The target is the Ferrous iron transporter FeoA-like domain-containing protein from Chromatiaceae.

Target sequence: MDQRVSNPVQLTELPAGTAAMVSQIAGGRELRRKLRGLGIRLGSRIRIEHRRGSGLVVSSGSVRVALGGGIVDKLLVTPVEPDPPEQH

Starting nanobody, numbered sequentially along the chain: QVQLVESGGRLVQTGGSLRLSCAASGDTSSIFNMGWFRQAPGKEREFVAAITLGGGRTYYADSVAGRFTISRDNAKNTVALQMNSLKPEDTAIYYCAAEARVTGRGYDEYWGQGTQVTVSS

Backbone model:
Amino acid sequence: MDQRVSNPVQLTELPAGTAAMVSQIAGGRELRRKLRGLGIRLGSRIRIEHRRGSGLVVSSGSVRVALGGGIVDKLLVTPVEPDPPEQH
Amino acid sequence: QVQLVESGGRLVQTGGSLRLSCAASGDTSSIFNMGWFRQAPGKEREFVAAITLGGGRTYYADSVAGRFTISRDNAKNTVALQMNSLKPEDTAIYYCAAEARVTGRGYDEYWGQGTQVTVSS
Repeated sequence: MDQRVSNPVQLTELPAGTAAMVSQIAGGRELRRKLRGLGIRLGSRIRIEHRRGSGLVVSSGSVRVALGGGIVDKLLVTPVEPDPPEQH
Repeated sequence: QVQLVESGGRLVQTGGSLRLSCAASGDTSSIFNMGWFRQAPGKEREFVAAITLGGGRTYYADSVAGRFTISRDNAKNTVALQMNSLKPEDTAIYYCAAEARVTGRGYDEYWGQGTQVTVSS
């Protein structure tokens, strides 16, 4: 119903506990390969588990991945809104 | 250093409402997100709601969306969680959490001691 698309934000701006979809990776082929090896690519749904130094621990499915600060700064994401309850 | 103090937890009936409050004190200028998590006995702590302090954007877990509202009072460094249409499965200890930037690129996380919410049938 709602056709609006949220603008991407930096992953590090999202509160711990929230989920987002990877919208852009601001880096080259090498970074994208590294992220793909970790199970993260455009369209991946991830959740921020907690902060770790300048980086983050995220989960994708059942897998937890620690991302260093240099990597997390290059990830732009679109926050995932909760599914609206059909019955309240 | 940041201290978080929750208040407002109590016993309420199914279908009732309750408002939790969390006040931040200490070195609060670096806080950029605040929120609520909860933990029921025998379960993992789970995300409930959060608000960004820079833009006021709010986030909710699927299980509470449409029933809970997080809000803030910037002048008092206070966030509130308005909980409506309460269900027994909302029974938990509710923890306030805050995220702060450390000089440079690091982050700190702060937690309150929790406030008990019990929803009776």

All structures and effects described here came from computation, and none from experiment.

## Mutant 1

T52D+Y59E+G106S likely disfavored complex formation, and strongly so. No reliable bound structure emerged. In the parent sequence, the best design so far, T52 and Y59 of CDR2 both lay against target P15, and Y59 also covered target L14, T18 and P79. Two carboxylates may have suited this largely nonpolar patch poorly. G106, in CDR3, had only grazed the target.

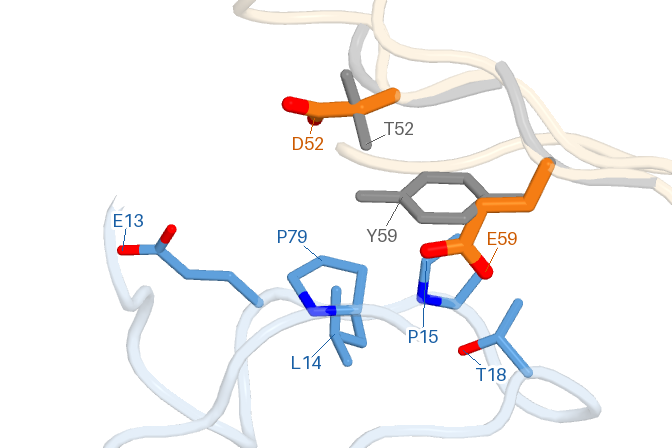
Y59E and T52D overlaid on the parent pose near target L14, P15, T18 and P79, with old side chains gray, new ones orange and target residues blue. These views use one predicted model apiece and draw its polar contacts as dashes; some don't hold up in repeat predictions, and the text doesn't count them.

## Mutant 2

With N33I+E99W+Y107D, the binder's predicted hold loosened sharply, and its placement became uncertain. N33, in CDR1, had hydrogen-bonded to the backbone of target E13. In CDR3, E99 had formed a salt bridge with target R51, against which Y107 also rested. Isoleucine cannot make that side-chain hydrogen bond, and tryptophan offers no charge.

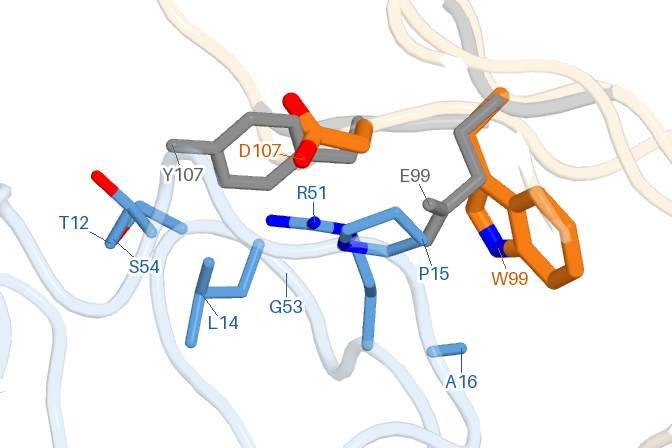
E99W and Y107D overlaid on the parent pose near target A16, R51 and S54.

## Mutant 3

The predicted binding call for A50Y+R57E+Y59F was a large loss, with no dependable pose. The binder's small A50 had sat against target P15, where tyrosine may not have fitted. The mutant also dropped the Y59 hydroxyl and reversed the charge of R57, which had brushed target V9 and P79, so the cause was unresolved.

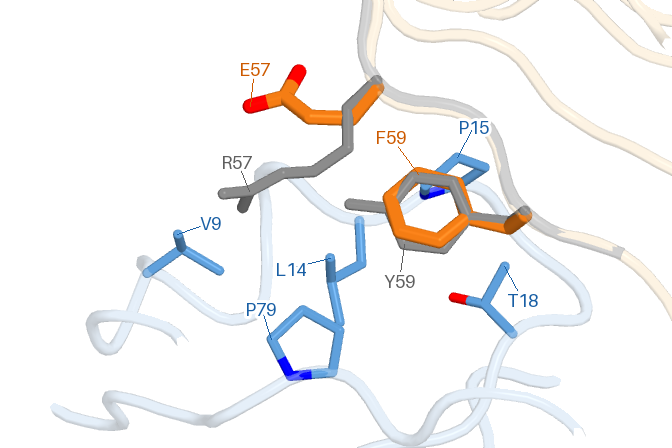
Y59F and R57E overlaid on the parent pose near target V9, P15 and P79.

## Mutant 4

R105Y+Y107L+E109S likely weakened the complex greatly, and no convincing structure formed. Three CDR3 contacts were at stake: the R105 salt bridge to target D73, the Y107 ring against target R51 and S54, and the E109 hydrogen bond to the backbone of that same arginine. Leucine and serine may have lacked the reach to replace the last two.

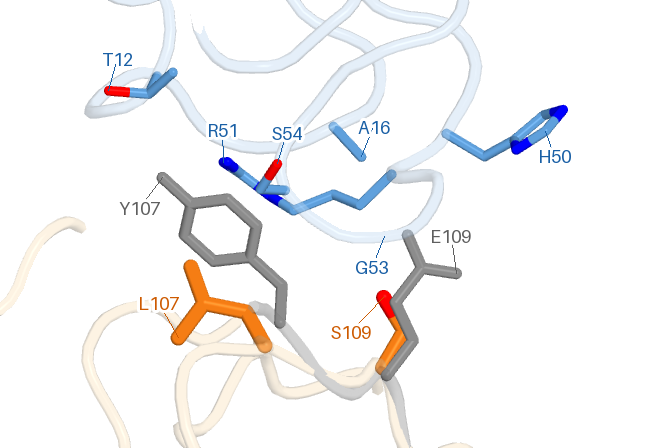
Y107L and E109S overlaid on the parent pose near target R51, G53 and S54.

## Mutant 5

With R105G+Y107F, the modelled hold was essentially unchanged. Glycine gave up the salt bridge to target D73, while F107 kept the packing on target R51 and S54 and the backbone hydrogen bond to target G53. Both that salt bridge and the tyrosine hydroxyl therefore seemed dispensable. The starting sequence remained the parent.

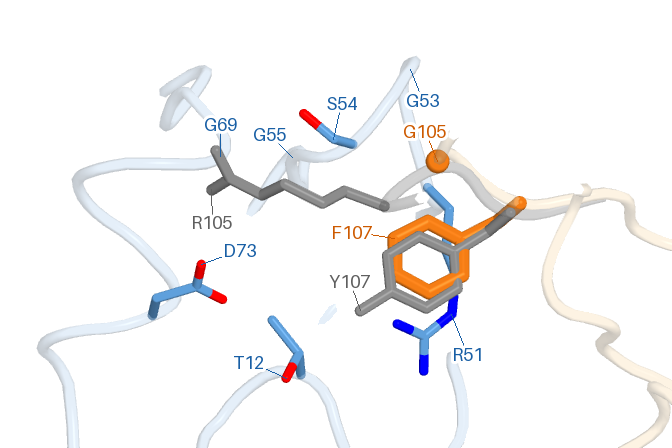
Y107F and R105G near target R51, G53, S54 and D73.

## Mutant 6

For G106Q+Y107F, the computed call was a heavy loss, without a trustworthy pose. Because F107 had just been tolerated, suspicion fell on Q106, replacing a glycine that had skimmed target G53 and S54. Glutamine may have restricted the loop in this setting, where R105 was still present.

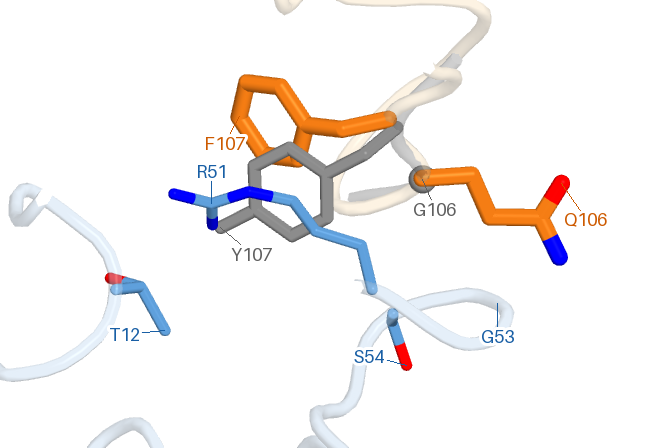
Y107F and G106Q overlaid on the parent pose near target R51, G53 and S54.

## Mutant 7

Y59H+R105Y+G106R likely worked strongly against complex formation. The binder found no clear position. Histidine offered a smaller, more polar ring to the target patch around P15, while CDR3 lost its charge partner for target D73 and exchanged a flexible glycine for a bulky arginine.

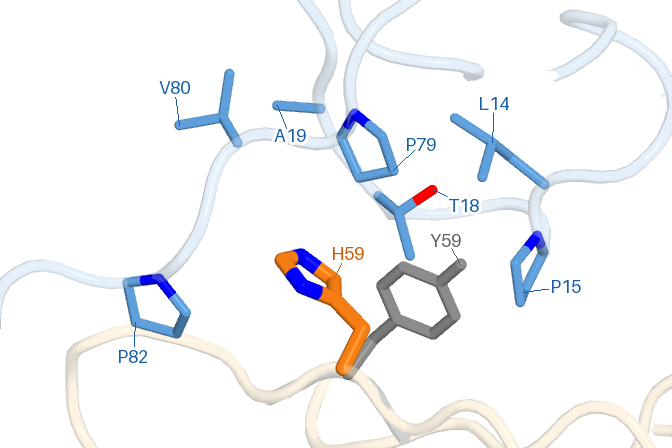
Y59H overlaid on the parent pose near target L14, P15, T18 and P79.

## Mutant 8

With F32Y+N33D+E109F, the expected grip slackened greatly, leaving no credible pose. Binder F32 and E109 had both touched target R51, and phenylalanine could not reproduce the glutamate's hydrogen bond. D33 also brought a negative charge near target E13, possibly causing repulsion.

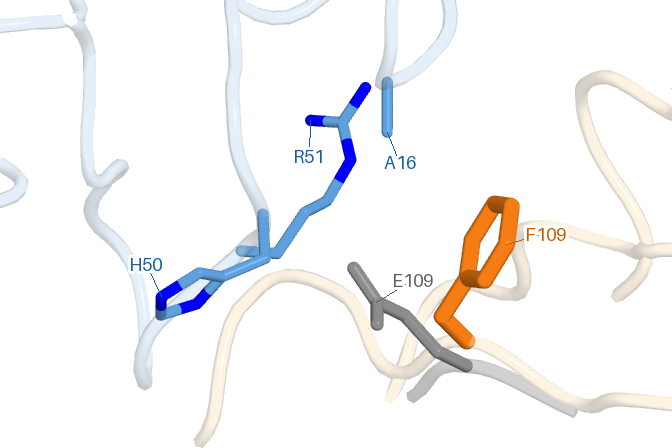
E109F overlaid on the parent pose near target A16, H50 and R51.

## Mutant 9

The predicted call for N33R+Y59D+Y107W was a large loss, and the bound arrangement was unresolved. Binder N33 and Y59 had both packed on target P15. A long arginine and a short, charged aspartate plausibly fitted it badly. Whether tryptophan alone could lie against target R51 remained unknown.

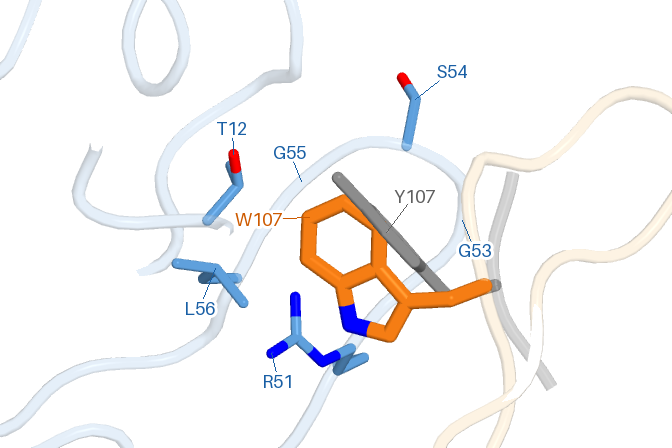
Y107W overlaid on the parent pose near target R51, G53 and S54.

## Mutant 10

F32I+N33L+R57K likely disfavored the complex by a wide margin, with no reliable placement. R57K preserved charge at a marginal contact. The CDR1 substitutions seemed costlier, removing a ring from beside target R51 and the amide that had bonded to target E13.

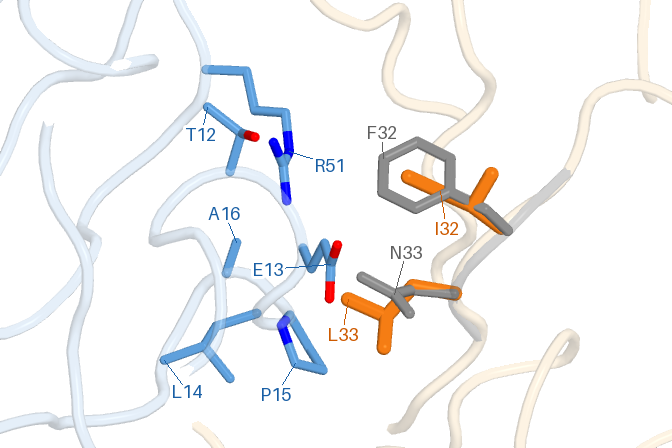
N33L and F32I overlaid on the parent pose near target E13, P15 and R51.

## Mutant 11

With E99V+R105N+Y107N, the computed hold loosened severely, and no firm pose emerged. Valine could neither pair with target R51 nor hydrogen-bond to the backbone of target A16, as E99 had, and N107 lacked a ring. Since R105 had seemed expendable, these two losses were the likelier causes.

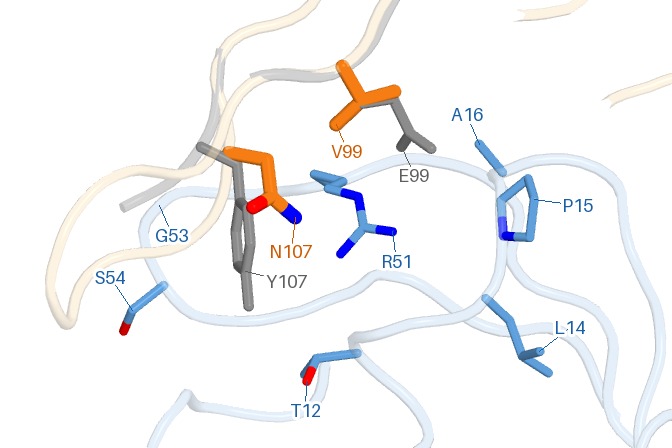
E99V and Y107N overlaid on the parent pose near target A16, R51 and S54.

## Mutant 12

The predicted binding call for T52N+Y107F was a gain. Binder residue 52 left target P15 and lightly touched target E13. F107 packed on target T12 as well as R51 and S54, although its backbone bond to G53 was no longer seen, and binder R57 settled against target P79. Broader packing may have helped, but neither substitution was tested alone. This became the parent sequence.

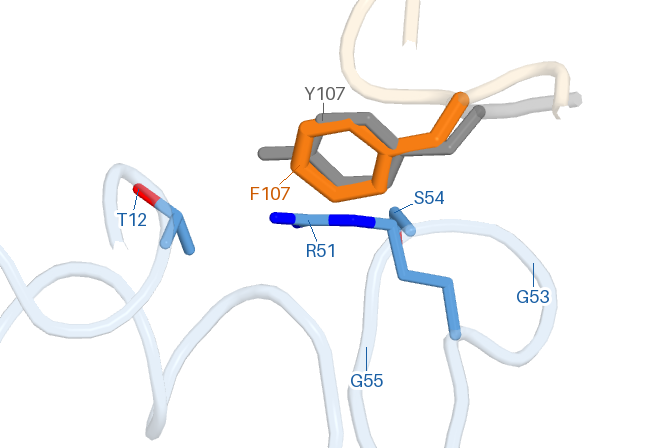
Y107F near target T12, R51, G53 and S54.

## Mutant 13

A100I+G106E+F107G likely hindered complex formation severely. None of the three new CDR3 residues held a steady target contact. A100 had made none before and G106 very little, so the clearest loss was the F107 ring against target T12, R51 and S54.

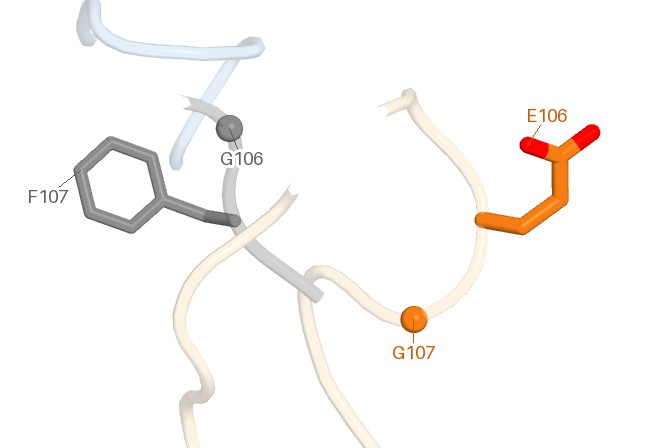
F107G and G106E with the old binder overlaid on the new pose, where no target residue is close enough to be drawn.

## Mutant 14

With Y59R+E99D, the predicted hold weakened drastically, and the pose became uncertain. Arginine replaced the binder's ring over target L14, P15, T18 and P79. Aspartate kept the charge of E99 but, being one methylene shorter, may have reached target R51 poorly.

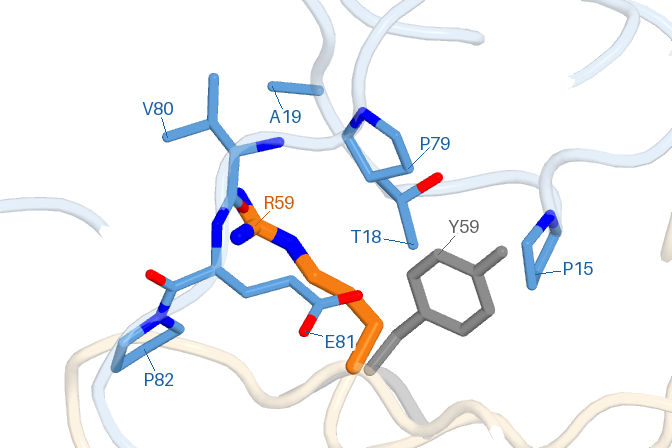
Y59R overlaid on the parent pose near target P15, T18 and P79.

## Mutant 15

For S30G+R105G+G106Q, the computed call was a gain. Q106 packed on target G53, and binder E109 gained packing against target R51. G105 surrendered the salt bridge to target D73 and just brushed S54, while residue 30 stayed off the interface. Q106 had fared badly in mutant 6, so perhaps the neighboring glycine restored the flexibility it needed, though residues 30 and 52 also differed. All three substitutions entered the parent sequence.

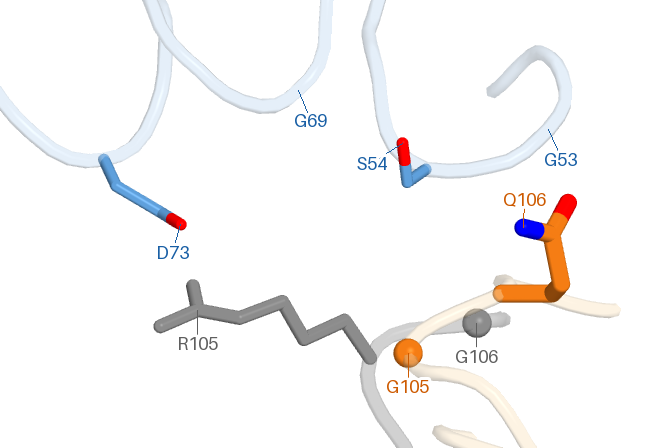
R105G and G106Q near target G53, S54 and D73.

## Mutant 16

G55K+T58K+V102T likely favored complex formation. In CDR2, G55 had made no lasting contact, whereas K55 packed against target E13 and formed a salt bridge with it. Residues 58 and 102 remained out of contact. Elsewhere, binder R101 paired with target D73 and binder D62 packed on target D83, while E109 lost its packing on target R51. The new charge pairs offered a plausible explanation, though no substitution was isolated. All three were kept.

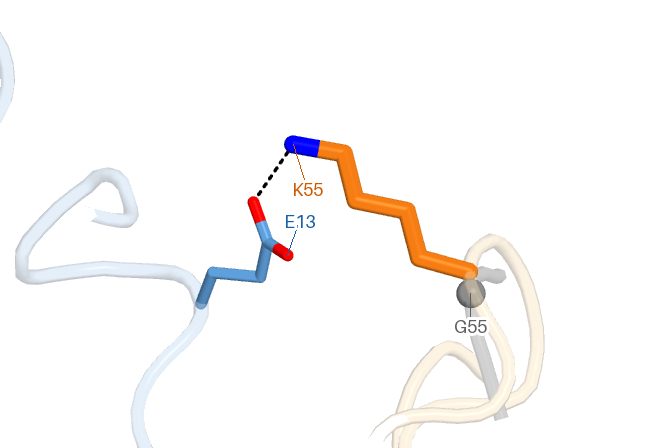
G55K beside target E13.

## The resulting design

Mutant 16 was the best design overall, with a confidently modelled interface and far better predicted binding than the start. It carried S30G+T52N+G55K+T58K+V102T+R105G+G106Q+F107, the last arising from Y107F.

Final sequence: QVQLVESGGRLVQTGGSLRLSCAASGDTSGIFNMGWFRQAPGKEREFVAAINLGKGRKYYADSVAGRFTISRDNAKNTVALQMNSLKPEDTAIYYCAAEARTTGGQFDEYWGQGTQVTVSS

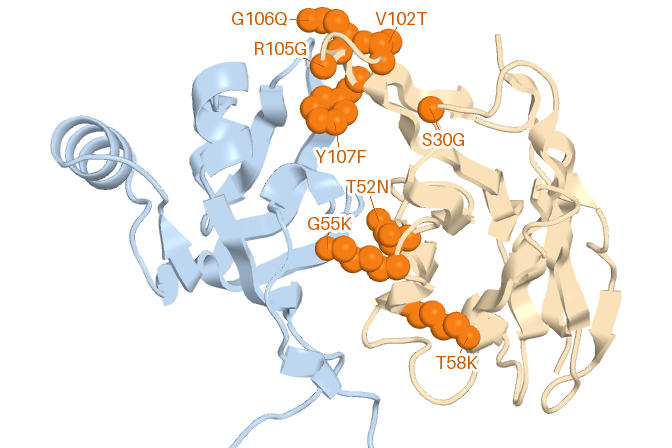
The whole final complex, with the target pale blue, the binder pale orange and side chains differing from the start as orange spheres.

## What the target wants

The predictions favored covering two target regions. Around target P15, the binder used a broad Y59, a small A50 and an N33 amide bonded to the E13 backbone, with framework F47 against target G17 and T18. Around target R51, it used the charge and reach of E99, aromatic rings at 32 and 107, and a backbone hydrogen bond from E109.

At the edges, the models favored positive side chains facing target acids: K55 with E13, R57 with E81 and R101 with D73. Framework D62 and A65 met the target's tail around P82, and Q106 was favored in designs that also carried G105.

The predictions argued against placing charge or extra bulk directly on target P15, removing the ring at binder position 107, or replacing N33, Y59 or E99. These warnings all came from combined substitutions, so each individual position remains less certain than the overall pattern.